# Reading a nanobody interface with a Halarchaeum blue copper protein

The target, a blue (type 1) copper domain-containing protein from Halarchaeum: MDRRSYLASVGAAGVAALAGCGGSSDSQTSTTTLPPDTVQCDLVDYAFEPGTDSALEIDAGTTVRFVWKTGGHNVVPEEKPADSDWEGEPEILGEGHTYDYEFTVPGRYHIVCEPHVNMGMVGDIVVRDTESTTAATNDSA

The starting nanobody: QLQLVESGGGLVQAGGSMRLSCAASRNIINYLMGWHRQAPGKQRELVAKIWGSYTRYADSVKGRFTISRDNTKNTVYLQMNSLKVEDTAVYYCAASSLDTFRRYWGQGTQVTVSS

Here is the predicted structure of the unmutated complex.
Amino acid sequence: MDRRSYLASVGAAGVAALAGCGGSSDSQTSTTTLPPDTVQCDLVDYAFEPGTDSALEIDAGTTVRFVWKTGGHNVVPEEKPADSDWEGEPEILGEGHTYDYEFTVPGRYHIVCEPHVNMGMVGDIVVRDTESTTAATNDSA
Amino acid sequence: QLQLVESGGGLVQAGGSMRLSCAASRNIINYLMGWHRQAPGKQRELVAKIWGSYTRYADSVKGRFTISRDNTKNTVYLQMNSLKVEDTAVYYCAASSLDTFRRYWGQGTQVTVSS
Repeated sequence: MDRRSYLASVGAAGVAALAGCGGSSDSQTSTTTLPPDTVQCDLVDYAFEPGTDSALEIDAGTTVRFVWKTGGHNVVPEEKPADSDWEGEPEILGEGHTYDYEFTVPGRYHIVCEPHVNMGMVGDIVVRDTESTTAATNDSA
Repeated sequence: QLQLVESGGGLVQAGGSMRLSCAASRNIINYLMGWHRQAPGKQRELVAKIWGSYTRYADSVKGRFTISRDNTKNTVYLQMNSLKVEDTAVYYCAASSLDTFRRYWGQGTQVTVSS
């Protein structure tokens, strides 16, 4: 259900928010719990938020902070780009755990929580190639 | 505390088959179960995992190995077909609790595939 953490600091939507404020109202995006170029993905019962209801779309070079809002989950890629060596966080972990990974290889990553696949805890992360026409670091995504 | 005991290992010729068993000391329904292996001089690697009807396999064993479980016997199996010399390793049963998040390992069973 819930996409709030991502879009609340949001500028994380592929549109809005983040970019034009090269120095000023960025204090408004000061959800000071996230480092620069980092987006959050919550693990809840029984979803990745975002990821499950809609793909988490990021530019290459973005770090995803996975946050266990409830326990008994892992996150592993069932499908990933051939060049990616990412294995996820395969351990079953509890509420409050966090895990960061910088996604540098463009492509689609199909992620699952292995014990909860049958409950629908699957999702997608789509990593865009930053070498599109402008190579911009702003996330016009 | 969960104890895991592997059995069924031994010597087998390449192309042969072998079935490993992992007996658990208590109910395994709330555990993500798996098999790992470690060849001499190599790191331990995943072979297969099972949770309910969900299974996952290492690429190197897909189509040749099958993981299954019998919850009434608290036992997990690894059926290994079309064995290759490179399957030679100590095979370990693993269990990850969804309740406590602890991970448990068996003592391992040796599988040796001769040409």

The site consists mostly of target loops. On one side, the binder's CDR3 lies against target Gly71, Gly72 and Glu91 through Gly94, with CDR1 also reaching Ile92. On the other, CDR2 meets target Glu114, Pro115, Val117 and Asn118, along with a strand carrying Pro77 and Glu78. Residues are numbered sequentially along each chain, without an antibody numbering scheme.

All structures and outcomes here are computed, and none has experimental confirmation. Each variant is built on and compared with the current lead, initially the starting nanobody.

## CDR3 and the target's glycine-containing loops

The first variant changes serine 97 to glycine and phenylalanine 101 to leucine. Relative to the current lead, the predicted interaction is far weaker. Binder Ser97 only grazes target Ile92, whereas binder Phe101 covers target Gly71, Gly72, Ile92, Leu93 and Gly94. Leucine may fit this exposed backbone less well than a flat ring, and glycine may loosen CDR3, but there is no reliable pose to inspect.

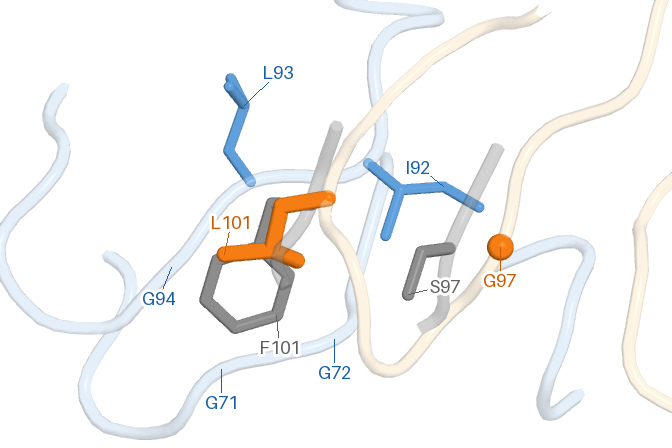
Phenylalanine 101 to leucine and serine 97 to glycine near target Gly71, Gly72 and Ile92, with old side chains gray, new ones orange and target residues blue. Only one of the repeated predictions is pictured each time, with dashes for its possible hydrogen bonds; some don't hold up in repeat predictions, and the text doesn't count them.

Next come arginine 56 to tyrosine and phenylalanine 101 to isoleucine. Predicted affinity is greatly reduced, and the binder's placement becomes uncertain. In the lead, binder Arg56 forms a salt bridge with target Glu114 and a hydrogen bond to the target's Pro77 backbone. Losing either its charge or the CDR3 ring could be responsible.

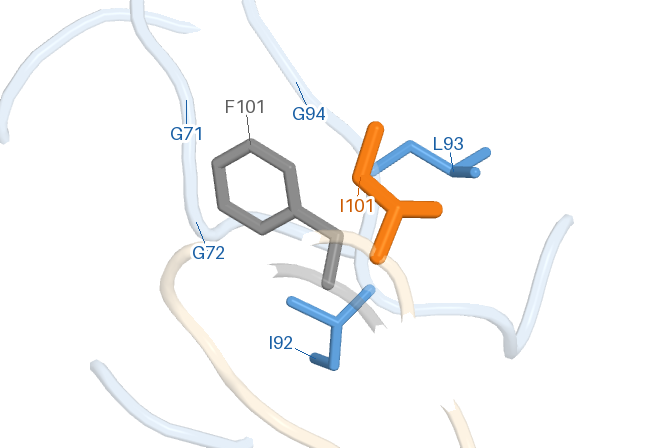
Phenylalanine 101 to isoleucine, overlaid on the earlier pose beside target Gly71, Gly72 and Ile92.

Changing serine 97 to arginine alone is predicted to render the binder far less potent. No dependable pose emerges, and serine's marginal contact with target Ile92 does not explain so large an effect.

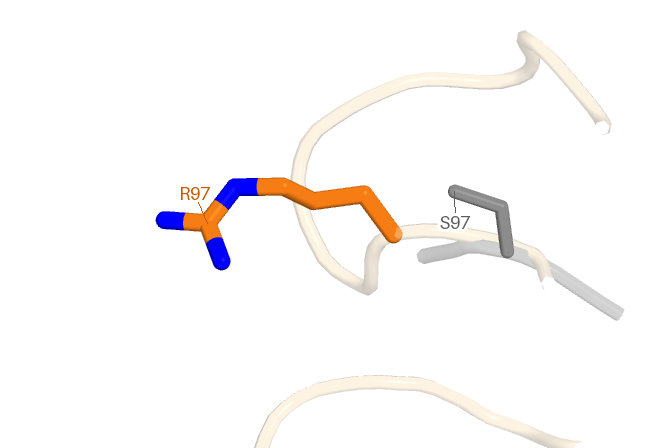
Serine 97 to arginine, with no target residue near enough to draw.

## CDR2 and the target segment from Glu114 to Asn118

Following mutation of serine 53 to valine, the target is expected to be bound far worse. Binder Ser53 hydrogen-bonds to target Asn118. Valine's branched side chain has no hydroxyl to do so, a plausible cause, although the variant cannot be placed reliably.

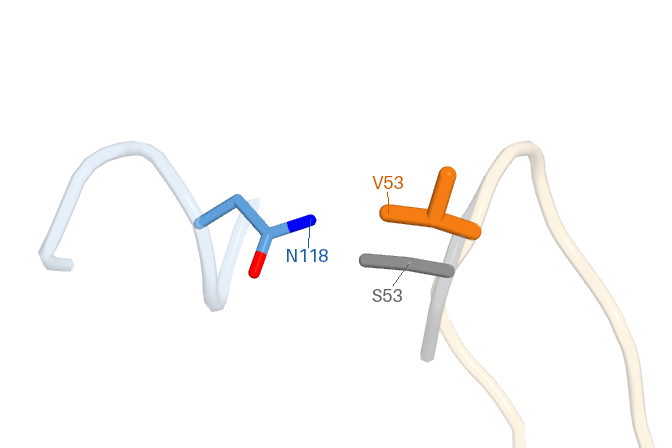
Serine 53 to valine beside target Asn118.

With tryptophan 51 to isoleucine and serine 97 to valine in place, the prediction is that the nanobody binds far worse. Binder Trp51 rests on target Pro115 and hydrogen-bonds to its backbone. Aromatic faces pair well with proline, so isoleucine may be a poor substitute, but the pose is unresolved and either mutation could contribute.

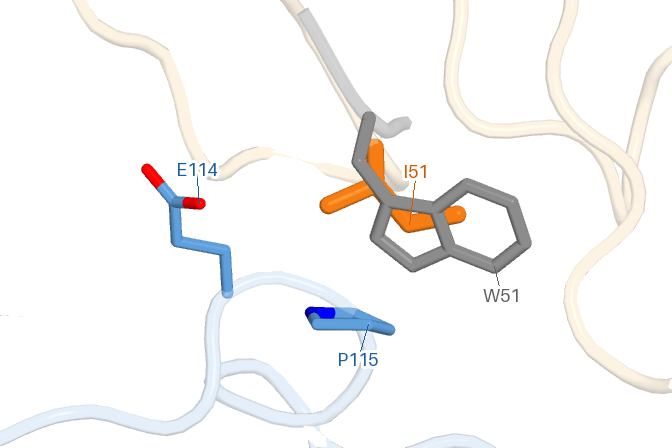
Tryptophan 51 to isoleucine near target Glu114 and Pro115.

In the presence of serine 53 to arginine and tyrosine 54 to arginine, modelled binding appears sharply diminished. Binder Tyr54 hydrogen-bonds to target Glu78 and Glu114 and lies against Glu114 and Val117. Although arginines might seem suited to this acidic patch, they replace both that ring and the serine that meets target Asn118, and no convincing complex results.

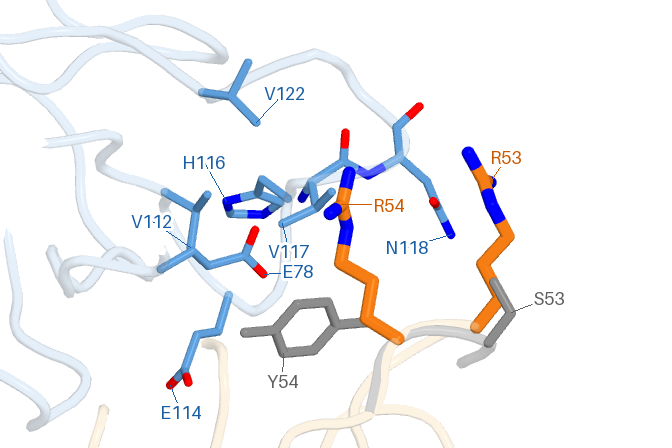
Serine 53 and tyrosine 54 to arginine, overlaid on the earlier pose near target Glu78, Glu114, Val117 and Asn118.

Pairing tyrosine 54 to phenylalanine with arginine 56 to isoleucine makes the predicted interaction far weaker than the lead's. The pair removes the hydroxyl that reaches target Glu78 and Glu114 and the charged group that reaches Pro77 and Glu114. The new arrangement is uncertain, and this variant cannot separate the losses.

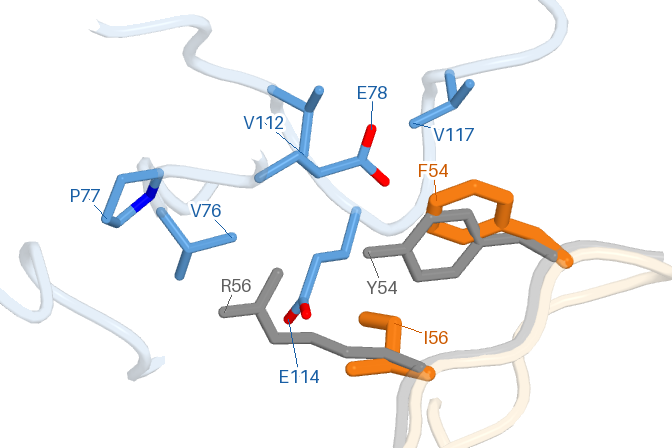
Tyrosine 54 to phenylalanine and arginine 56 to isoleucine, overlaid on the earlier pose near target Pro77, Glu78 and Glu114.

## Around target Glu91 and Ile92

After phenylalanine 101 to tyrosine and arginine 103 to lysine, predicted affinity is improved. Binder Tyr101 covers the same target loops as phenylalanine, and binder Lys103 retains the salt bridge with target Glu91. Ring and charge are both preserved, but these contacts do not explain the gain or assign it to either mutation. This variant becomes the current lead.

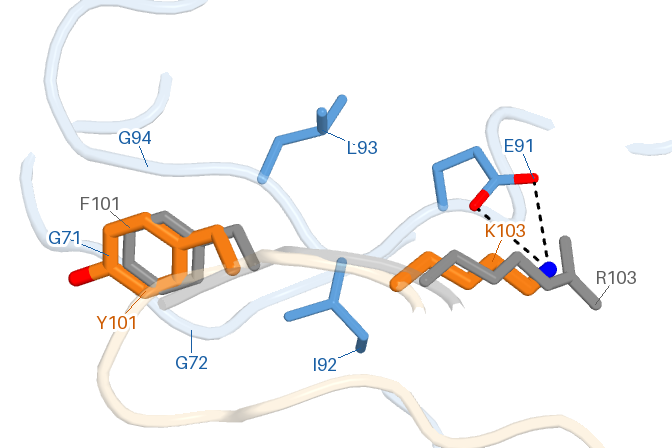
Phenylalanine 101 to tyrosine and arginine 103 to lysine beside target Gly71, Gly72 and Glu91 through Gly94.

Leucine 32 to arginine, combined with tyrosine 101 to phenylalanine, is predicted to leave the binder far less potent, with no trustworthy pose. Binder Leu32 makes a nonpolar contact with target Ile92, where a charge would probably be unwelcome. Since phenylalanine fits in the starting design, arginine is the likelier cause, though it is not tested alone.

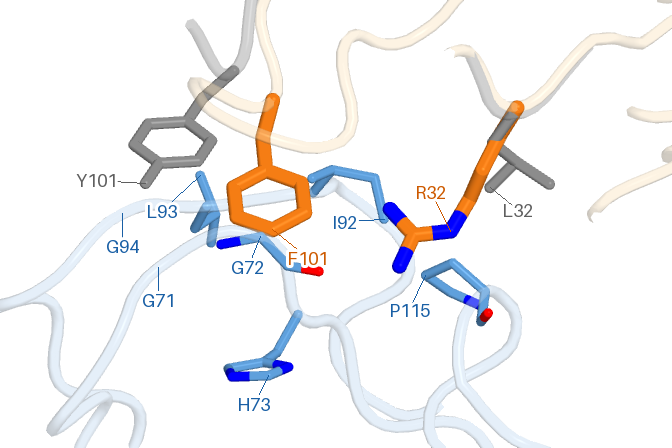
Leucine 32 to arginine and tyrosine 101 to phenylalanine, overlaid on the earlier pose near target Gly72, Ile92 and Pro115.

## CDR2 and the target strand from Val76 to Glu78

Following arginine 56 to phenylalanine and lysine 103 to asparagine, the target is expected to be bound far worse than by the lead. Neither replacement is charged, so the salt bridges to target Glu114 and Glu91 cannot form. That may be why no clear binding arrangement emerges.

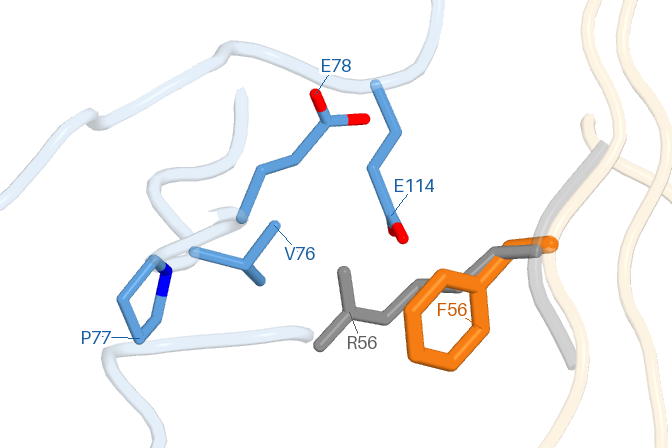
Arginine 56 to phenylalanine, overlaid on the earlier pose near target Val76, Pro77 and Glu114.

With only arginine 56 to tyrosine in place, the modelled nanobody binds far worse. Binder Tyr56 merely brushes target Pro77 and Glu114, losing arginine's hydrogen bond and salt bridge. Binder Tyr54 also loses its bond to target Glu78, while binder Leu98 gains contact with target Ile92. This single mutation suggests that position 56 needs arginine's reach and charge.

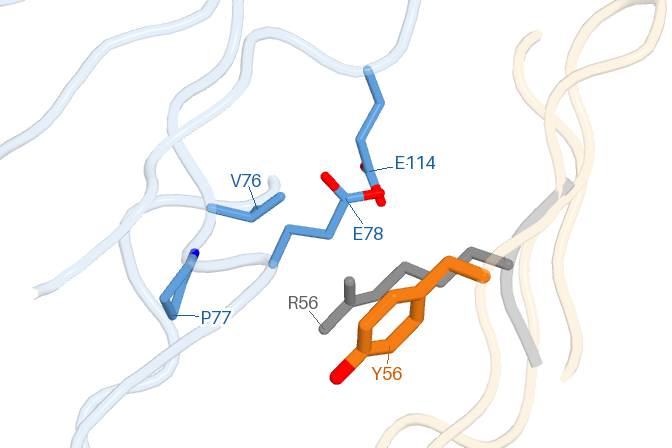
Arginine 56 to tyrosine beside target Pro77, Glu78 and Glu114.

In the presence of tyrosine 54 to phenylalanine and leucine 98 to isoleucine, computed binding appears enhanced. Binder Phe54 still lies against target Glu114 and Val117 without tyrosine's hydrogen bonds, and binder Ile98 keeps leucine's contact with target Pro115. Binder Leu32 now also reaches target Glu114, while binder Arg56 loses its bond to target Pro77. Both mutations carry forward. The hydroxyl seems dispensable, which points to arginine's removal as the problem in the earlier Phe54 variant.

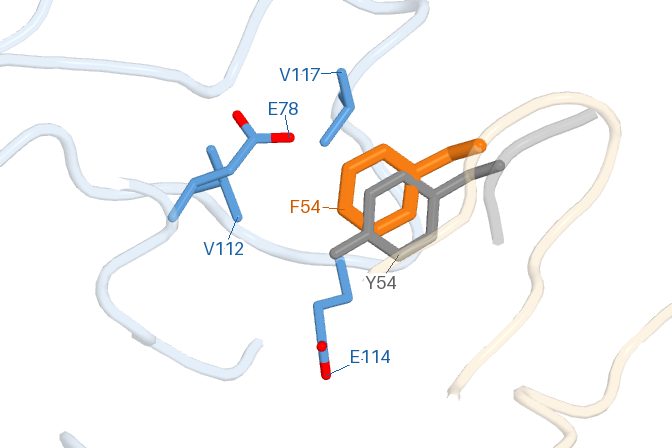
Tyrosine 54 to phenylalanine near target Glu78, Glu114 and Val117.

Relative to this lead, threonine 55 to aspartate makes the predicted interaction far weaker. Binder Thr55 only skims target Glu78, and aspartate makes no lasting contact. Next door, binder Arg56 regains its bond to target Pro77 but loses its packing against Val76 and its salt bridge with Glu114. The added negative charge may divert the arginine or repel the target's glutamates.

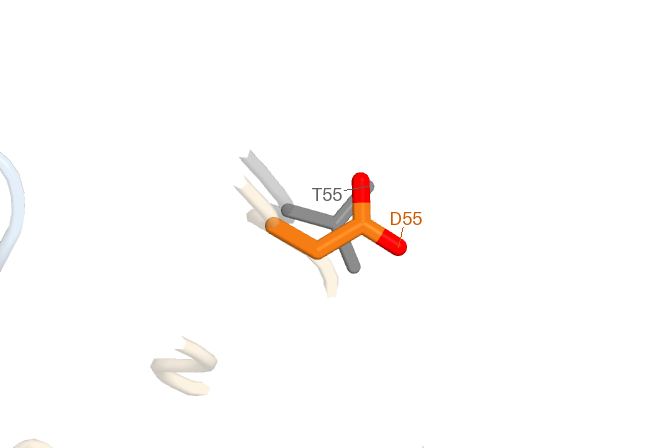
Threonine 55 to aspartate, with no target residue within drawing range.

## Packing across the CDRs

After phenylalanine 54 to isoleucine and tyrosine 101 to phenylalanine, predicted affinity is greatly reduced. Isoleucine may not reproduce the ring's fit against target Glu114 and Val117, while the ring over the target's glycines loses its hydroxyl. With the pose undetermined, neither explanation can be checked.

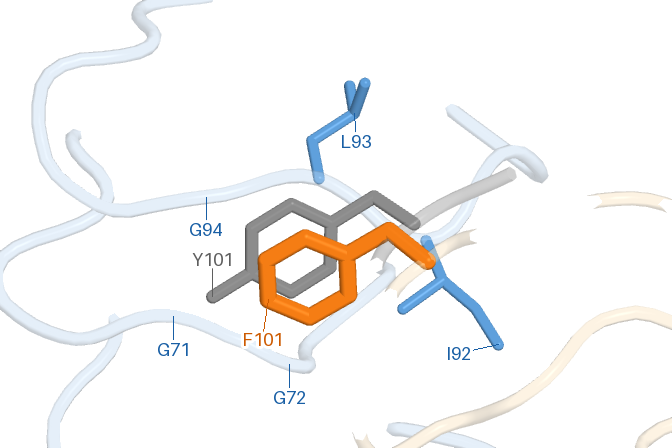
Tyrosine 101 to phenylalanine beside target Gly71, Gly72 and Ile92 through Gly94.

Tryptophan 51 to phenylalanine is predicted to render the binder more potent. The smaller ring stays against target Pro115 but gives up the backbone hydrogen bond, and binder Ser96 gains packing against target Ile92. Covering the proline therefore seems to matter more than bonding to it. This variant becomes the current lead.

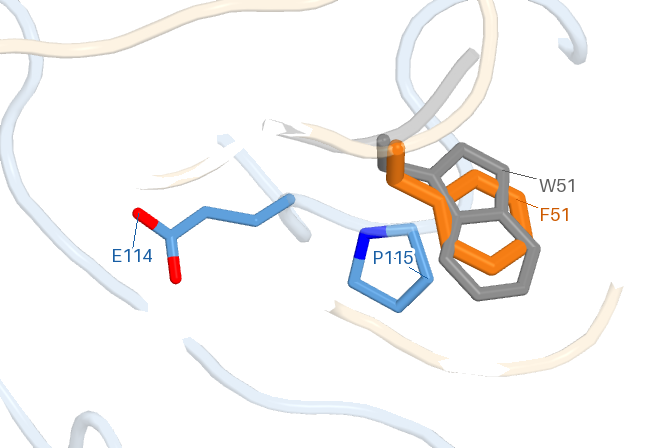
Tryptophan 51 to phenylalanine beside target Glu114 and Pro115.

With leucine 32 to lysine and tyrosine 101 to asparagine in place, the nanobody is expected to bind far worse. Lysine introduces charge where leucine meets target Ile92 and Glu114, and asparagine offers little surface to cover the target's glycine-containing loops. Either could disrupt packing, though the variant has no settled pose.

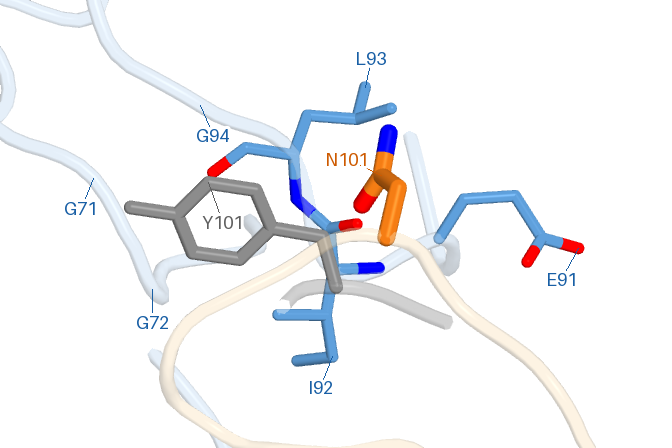
Tyrosine 101 to asparagine, overlaid on the earlier pose near target Gly71, Gly72 and Ile92.

## What the target wants from a binder

The best design carries tryptophan 51 to phenylalanine, tyrosine 54 to phenylalanine, leucine 98 to isoleucine, phenylalanine 101 to tyrosine and arginine 103 to lysine. Its predicted binding is far better than the starting nanobody's, and its interface is modelled with confidence.

Its sequence: QLQLVESGGGLVQAGGSMRLSCAASRNIINYLMGWHRQAPGKQRELVAKIFGSFTRYADSVKGRFTISRDNTKNTVYLQMNSLKVEDTAVYYCAASSIDTYRKYWGQGTQVTVSS

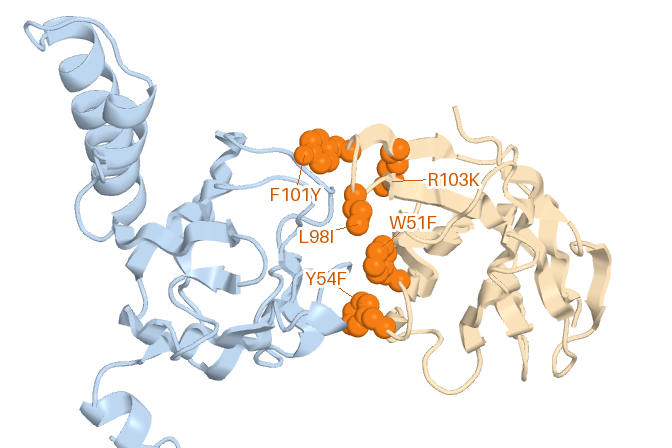
The final complex, with the target pale blue, the binder pale orange and side chains that differ from the start as orange spheres.

The predictions favor aromatic rings on the binder: Phe51 on target Pro115, Phe54 against target Glu114 and Val117, and Tyr101 across the target's glycine-containing loops. Binder Leu32 and Ser96 add packing against target Ile92, as binder Ile98 does against target Pro115.

They also favor well-placed positive charges, with binder Lys49 and Arg56 facing target Glu114 and binder Lys103 facing target Glu91, plus a small hydrogen-bonding residue, Ser53, for target Asn118. Single mutations support the choices at binder positions 51, 53 and 56; the others rest on paired mutations or contacts alone.

In the binder, the predictions disfavor removing the charge at 56, valine at 53, aspartate at 55, arginine at 97 and, less certainly, positive charge at 32 or loss of any of the interface rings. Positions 55 and 97 show that even a residue with little target contact may not be free to vary.